Client: The site I'm looking at features a loop arginine right beside a tyrosine. It belongs to a pyridoxamine 5'-phosphate oxidase-related, FMN-binding protein from Rubrobacter.

Target: MRASAQGLVDLTRSTIEGTRYCFLATVGEAGAPHLRIMQPFAAEEDLTIRFGTSRGSREVRDIRENPGVVLGFLDPVEMAYAALYGPASLEEDARSRGRYWRDEWAEIWPEGPESGDYVLVRFVPERIELMNLTREIAPEPYGLRPAVLVRTEDGSWELTEG

Starting minibinder: SGKKKMMLAFMQQIAQVMFQAAQDDYNYKKDDDDDDDEGKFQAAAQALMDFEEAAAEVMKDDDADEKELREKFENFEDAAVDVDAH

Structure prediction before any mutation:
């Protein structure tokens, strides 16, 4: 089924909302890729995504050196994925950390959102690659190219061939 | 059915990648002399085995209860994230 750019943005959001966790890929020393699982907050209207982590974590070290990251959302029930590419930055101010806090994280950070070890990562997507076999975004034969969206300077998304 | 088999294969692949990510994070941190990290990694390994066992049962039996499979998958996801949370 062919889809418009806005329809693919909507499908990307559905994939993000349909998953509990995502993968975060970062670039380490000598260009080595690193991967771990993150618990993101709901994507904002512009698909900005935030997640919390520890100041001493490998992802924080990587992001300080190389802000380009990938977030991967995989939905096995829909047989779908969305890979979001863009820069990440750290938000360490008390307001951001207090606004983006989960009460169960007191098990990790007993001092709460004001813990010196708690930092927030803000991710702004610039490119999205997605496939959804249930909705035929990646049609036959199975040597497949994802649909690709690229963010324009005015903040909208354009469908591209990559 | 064919869709069930594809879904199971996809879930198993996701679980394997998540476990590898948890293992990499555990290996990164294990020199911190924190006994709790090893326990969390072992819990994730056990949760993975429980999920794989449930997946095998669903693969063999078209009438198998997929609720247990989904619960085991979610238990594994939680355990894998817990390794990474520290």
């Amino acid at each position: 089924m062919r889809a418009s750019a806005q329809g693919l943005v909507d499908l990307t959001r559905s994939t993000i909302e349909g998953t509990r966790y995502c993968f975060l890929a970062t670039v380490g020393e000598a260009g080595a890729p690193h991967l771990r699982i993150m618990q993101p907050f709901a994507a904002e209207e512009d698909l900005t995504i935030r997640f919390g982590t520890s100041r001493g974590s490998r992802e924080v070290r990587d992001i300080r050196e190389n802000p380009g990251v990938v977030l991967g959302f995989l939905d096995p029930v829909e047989m779908a994925y969305a890979a979001l590419y863009g820069p990440a930055s750290l938000e360490e101010d008390a307001r951001s950390r207090g606004r983006y806090w989960r009460d169960e994280w007191a098990e990790i950070w007993p001092e709460g959102p004001e813990s010196g070890d708690y930092v927030l990562v803000r991710f702004v997507p610039e490119r999205i690659e997605l496939m959804n076999l249930t909705r035929e975004i990646a049609p036959e034969p199975y040597g497949l190219r994802p649909a690709v969206l690229v963010r324009t300077e005015d903040g909208s998304w354009e469908l591209t061939e990559g | 059915s064919g869709k069930k088999k594809m879904m199971l294969a996809f879930m198993q692949q996701i679980a394997q990648v998540m476990f590898q990510a948890a293992q990499d994070d555990y290996n990164y941190k294990k020199d911190d002399d924190d006994d709790d990290d090893e326990g969390k990694f072992q819990a994730a390994a056990q949760a993975l085995m429980d999920f794989e066992e449930a997946a095998a049962e669903v693969m063999k039996d078209d009438d198998a209860d997929e609720k247990e499979l989904r619960e085991k998958f979610e238990n594994f996801e939680d355990a894998a994230v817990d390794v990474d949370a520290h």

Consultant: That is the target's Arg20, next to Tyr21, and the binder's third helix faces both. Its first helix lies along the target's Phe23, Ile37, Pro76 and Met79. All structures and outcomes here are model predictions, unchecked by experiment.

Client: Each swap goes into the best binder so far, the incumbent. Would you keep the I14P variant or drop it?

Consultant: Either way; predicted binding doesn't shift, so the incumbent stays. In the first helix, Ile14 touches the target's Leu74 and Pro76, while proline reaches only Leu74. The binder repositions, gaining contacts with the target's Tyr142, which may offset its losses.

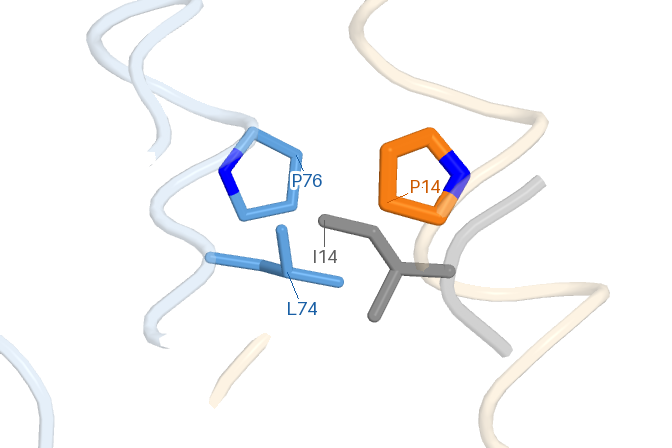
I14P near the target's Leu74 and Pro76, with the old side chain gray, the new one orange and target residues blue. The close-ups each come from a single predicted structure, whose polar contacts are dashed; the description keeps to bonds found in a majority of the models.

Client: Predict the consequence of D84N for target engagement.

Consultant: Probably stronger engagement, so this becomes the incumbent. Late in the third helix, Asp84 rests against the target's Arg36 but sits near its negative Glu59. Asparagine keeps the Arg36 contact and hydrogen-bonds to the backbone of the target's Ile37. Removing the charge repulsion plausibly helps.

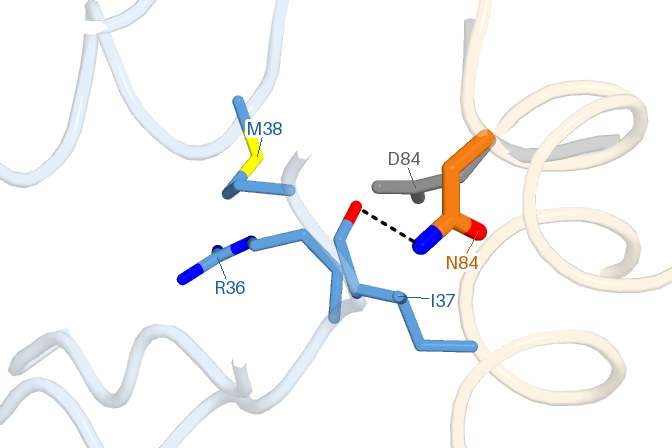
D84N with the target's Arg36, Ile37 and Met38.

Client: How do K3L, D78E and V81A together affect the thermodynamic favourability of binding?

Consultant: It is predicted to go down sharply. In the incumbent, Lys3 touches the target's Met79, Asp78 bonds to its Arg20 and Tyr21, and Val81 meets its Tyr21 and Ile37. The variant has no reliable placement, so I can't describe new contacts or blame one swap.

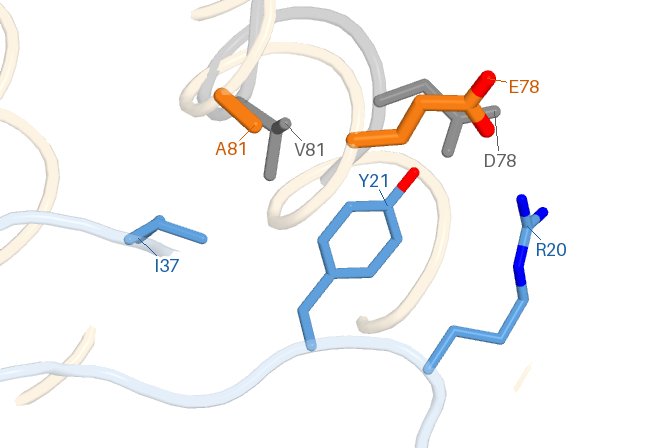
V81A and D78E with the target's Arg20, Tyr21 and Ile37.

Client: Where does the E74N variant land relative to the incumbent?

Consultant: On par in predicted binding, so it isn't adopted. The third helix's Glu74 leans on the target's Arg20. Asparagine keeps that contact and adds hydrogen bonds, one involving backbone, perhaps just making up for the lost charge attraction.

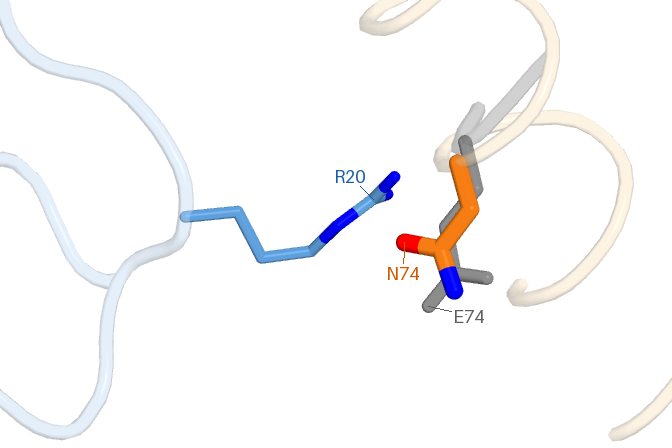
E74N beside the target's Arg20.

Client: Would Y28D be preferred over the incumbent for engaging the target?

Consultant: No, the incumbent is predicted to bind better. Tyr28, in the first helix, lies against the target's Arg58 and Arg61 and hydrogen-bonds to the latter. Aspartate forms a salt bridge with Arg61 but loses the packing, which suggests the broad ring is worth more than a charge pair.

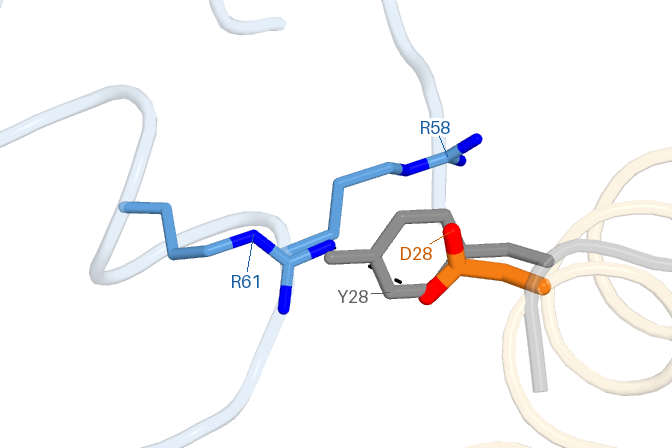
Y28D with the target's Arg58 and Arg61.

Client: Do F10H, M11S and E77P make this a weaker binder?

Consultant: Yes, far weaker in the prediction, with no dependable binding arrangement. Phe10 and Met11 had covered the target's Pro76, and Glu77 had paired with its Arg20. Polar replacements on a greasy patch could hurt, as could proline within a helix, but these effects can't be separated.

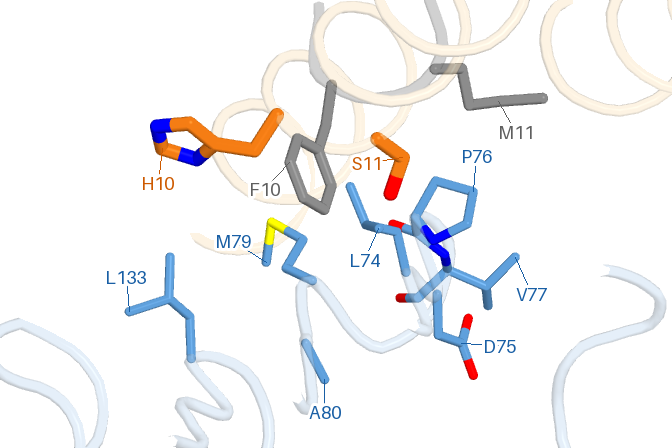
F10H and M11S laid onto the earlier design's pose, near the target's Pro76 and Met79.

Client: Keep or drop V81F?

Consultant: Keep it as the new incumbent; predicted binding improves greatly. From the third helix, Val81 contacts the target's Tyr21 and Ile37. Phenylalanine holds both and extends to its Met38 and Gln39, apparently filling space that valine leaves empty.

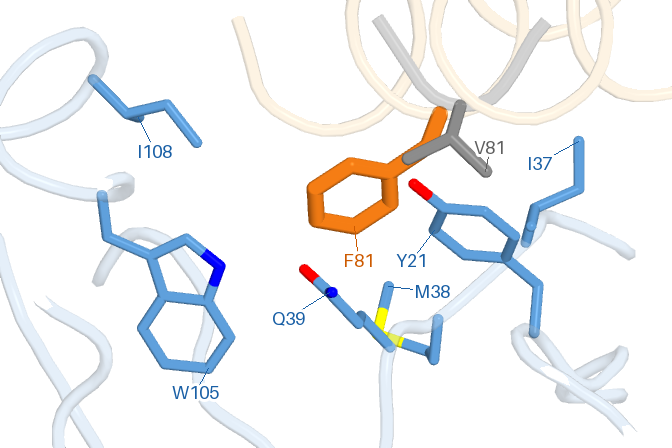
V81F among the target's Tyr21, Ile37, Met38 and Gln39.

Client: What do you predict for engagement with M18Y?

Consultant: Probably much weaker engagement. Met18, midway along the first helix, sits against the target's Phe23 and Ile37. Tyrosine touches the same pair, so the contacts don't explain the loss. A rigid ring may fit poorly where a flexible chain can adapt.

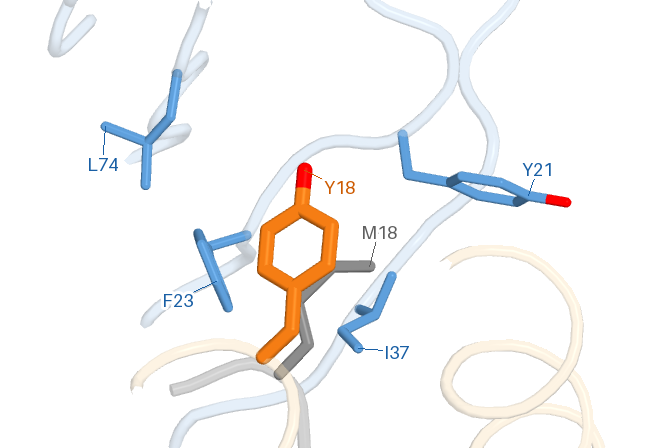
M18Y with the target's Phe23 and Ile37.

Client: With Phe81 in place, how does E74N affect the favourability of binding?

Consultant: It is predicted to be essentially unaffected, and the incumbent stands. Glu74 now has a backbone hydrogen bond with the target's Arg20 already. Asparagine retains it and adds another hydrogen bond, to no evident benefit.

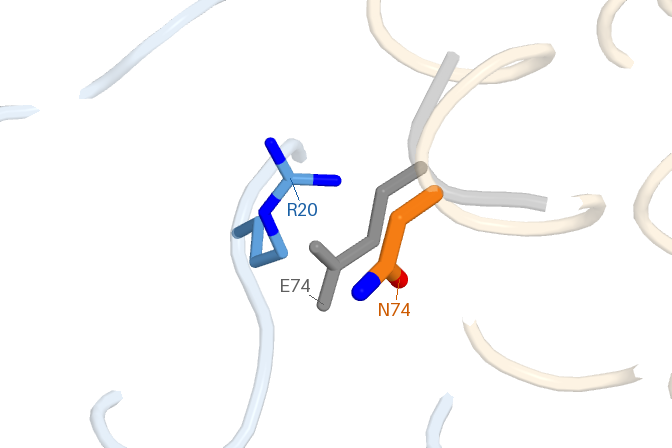
E74N next to the target's Arg20.

Client: Where does a variant with V17L, E77L and N84T land?

Consultant: Far below the incumbent in predicted binding. Leu17 touches the target's Phe23 as valine does, and Thr84 meets its Arg36, which Asn84 only grazes in this incumbent. Leu77 keeps the contact with the target's Tyr21 but gives up the Arg20 salt bridge, and the binder's Glu74 lets go of Arg20 too. That loss is a plausible cause, though no swap is isolated.

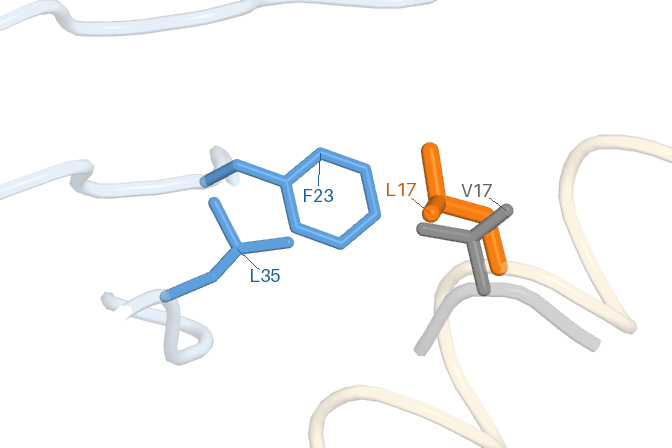
V17L with the target's Phe23 and Leu35.

Client: Would you prefer the variant with M18D, D25N and E74D?

Consultant: No, the incumbent's modelled binding is far better. Asp18 still reaches the target's Ile37 but loses Phe23, bringing charge to a hydrophobic spot. The shorter Asp74 hardly reaches the target's Arg20, position 25 only brushes its Arg58 either way, and the binder shifts. I suspect Asp18, but the swaps come together.

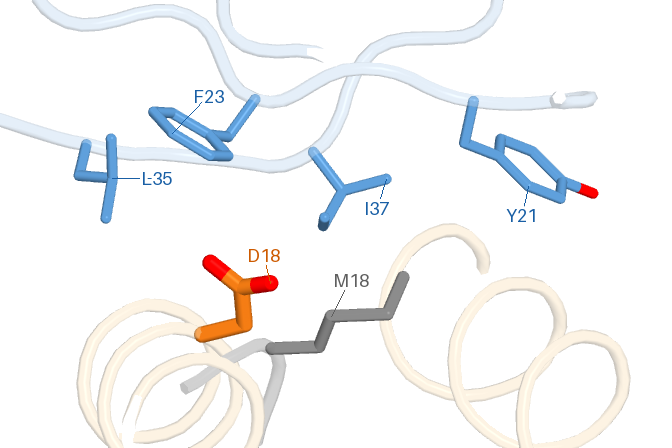
M18D near the target's Phe23 and Ile37.

Client: Do M6L, M11I and N84D weaken the binder?

Consultant: Yes, predicted binding is much weaker. Position 6 trades the target's Met79 for its Leu144, while Ile11 keeps Pro76 and adds Met79. Asp84 hydrogen-bonds to the target's Ile37 backbone, so that bond isn't unique to asparagine. However, its charge returns, and the binder's Asp25 now lies near the target's Glu59. Repulsion may contribute, alongside the altered packing.

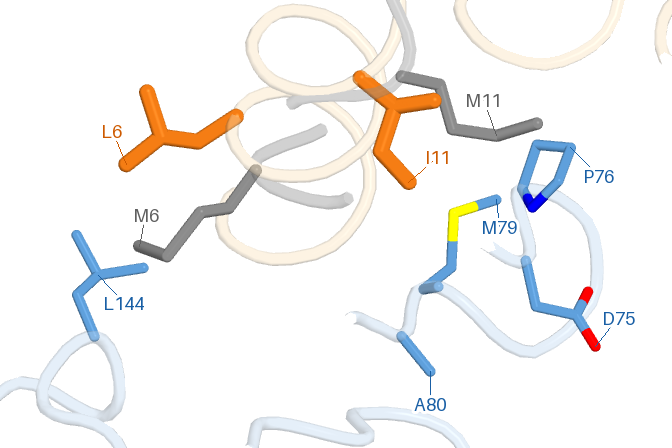
M11I and M6L, with the old binder laid onto the new pose, near the target's Pro76, Met79 and Leu144.

Client: Would you keep M18L or drop it?

Consultant: Drop it; predicted binding suffers badly. Like methionine, leucine is hydrophobic and touches the target's Phe23 and Ile37, so the contacts offer no explanation. Taken with tyrosine, it suggests this spot needs a slender, unbranched chain.

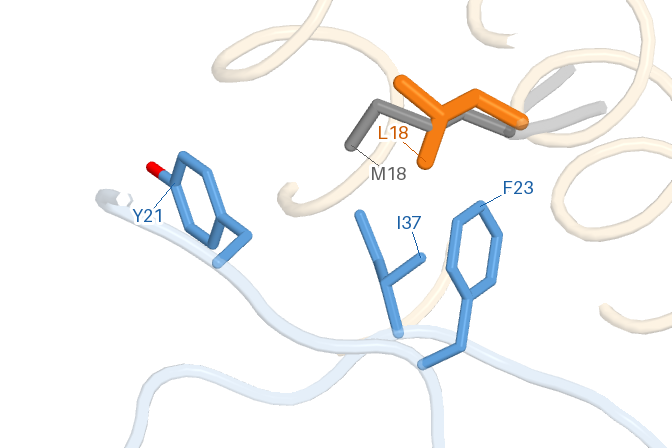
M18L with the target's Phe23 and Ile37.

Client: Predict the consequence of A9G, E74Q and E77L.

Consultant: Probably far weaker engagement. Position 9 has no stable target contact before or after, though glycine can loosen a helix. Gln74 only skims the target's Arg20 and Tyr21, and Leu77 again keeps Tyr21 without the salt bridge. Both variants carrying Leu77 loosen the hold on Arg20, but neither tests it alone.

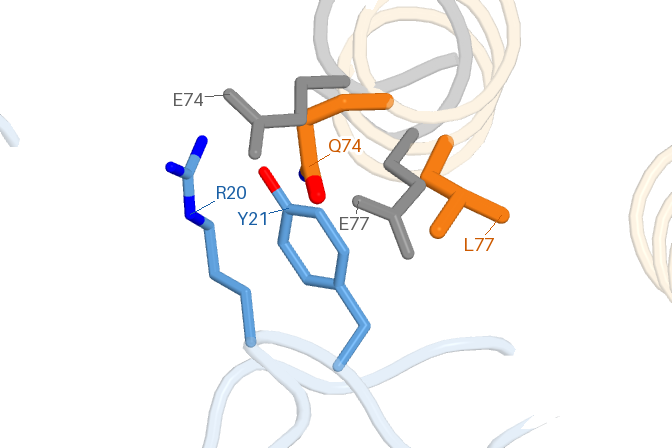
E77L and E74Q with the target's Arg20 and Tyr21.

Client: How do K3Q, F10M and A54I affect the favourability of binding?

Consultant: It is predicted to go up, making this the incumbent. Phe10 touches the target's Pro76 and Met79, whereas Met10 runs along Leu74, Asp75 and Pro76. The binder's Met7 also gains Pro76. Gln3 gives up lysine's contact with Met79, and position 54, in the second helix, stays off the interface. A closer fit around Pro76 could explain the gain, but the credit belongs to the set.

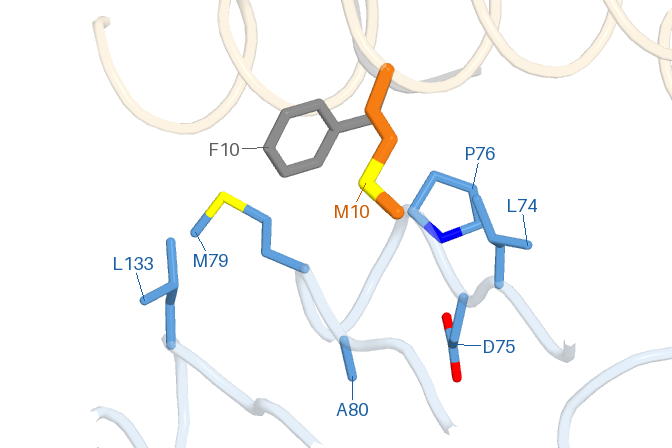
F10M with the target's Leu74, Asp75, Pro76 and Met79.

Client: Where does M18L land against this incumbent?

Consultant: Far below it in predicted binding. Leucine again keeps methionine's contacts with the target's Phe23 and Ile37, while the binder's Tyr28 loses its hydrogen bond to the target's Arg61. The repeated loss supports the idea that shape matters at position 18.

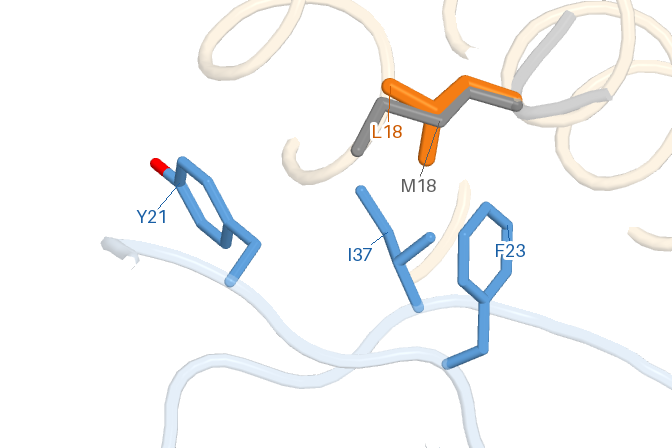
M18L beside the target's Tyr21, Phe23 and Ile37.

Client: Which design is best overall?

Consultant: The one carrying D84N, V81F, K3Q, F10M and A54I. Its interface is confidently modelled, and its predicted binding is far better than at the start.

Final binder: SGQKKMMLAMMQQIAQVMFQAAQDDYNYKKDDDDDDDEGKFQAAAQALMDFEEIAAEVMKDDDADEKELREKFENFEDAAFDVNAH

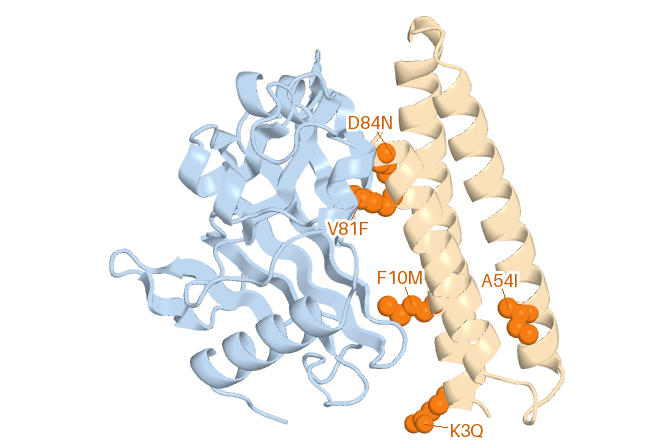
The whole final complex, with the target pale blue, the binder pale orange and side chains that differ from the start as orange spheres.

Client: So what does this target want from a binder?

Consultant: The predictions favor hydrophobic coverage bordered by polar contacts. The clearest preferences are phenylalanine at binder position 81, spanning the target's Tyr21 and Ile37 through Gln39, and methionine at 18, against its Phe23 and Ile37. They also favor tyrosine at 28 for the target's Arg58 and Arg61, and neutral asparagine at 84, near its Glu59.

With less certainty, they favor nonpolar side chains at 6, 7, 10, 11 and 14 around the target's Pro76 and Met79, and acidic ones at 77 and 78 to hold its Arg20. Position 74 accepts glutamate or asparagine.

They argue against leucine or tyrosine at 18, aspartate at 28 or 84, and combinations that break the Arg20 salt bridges or put polar groups on the hydrophobic patches.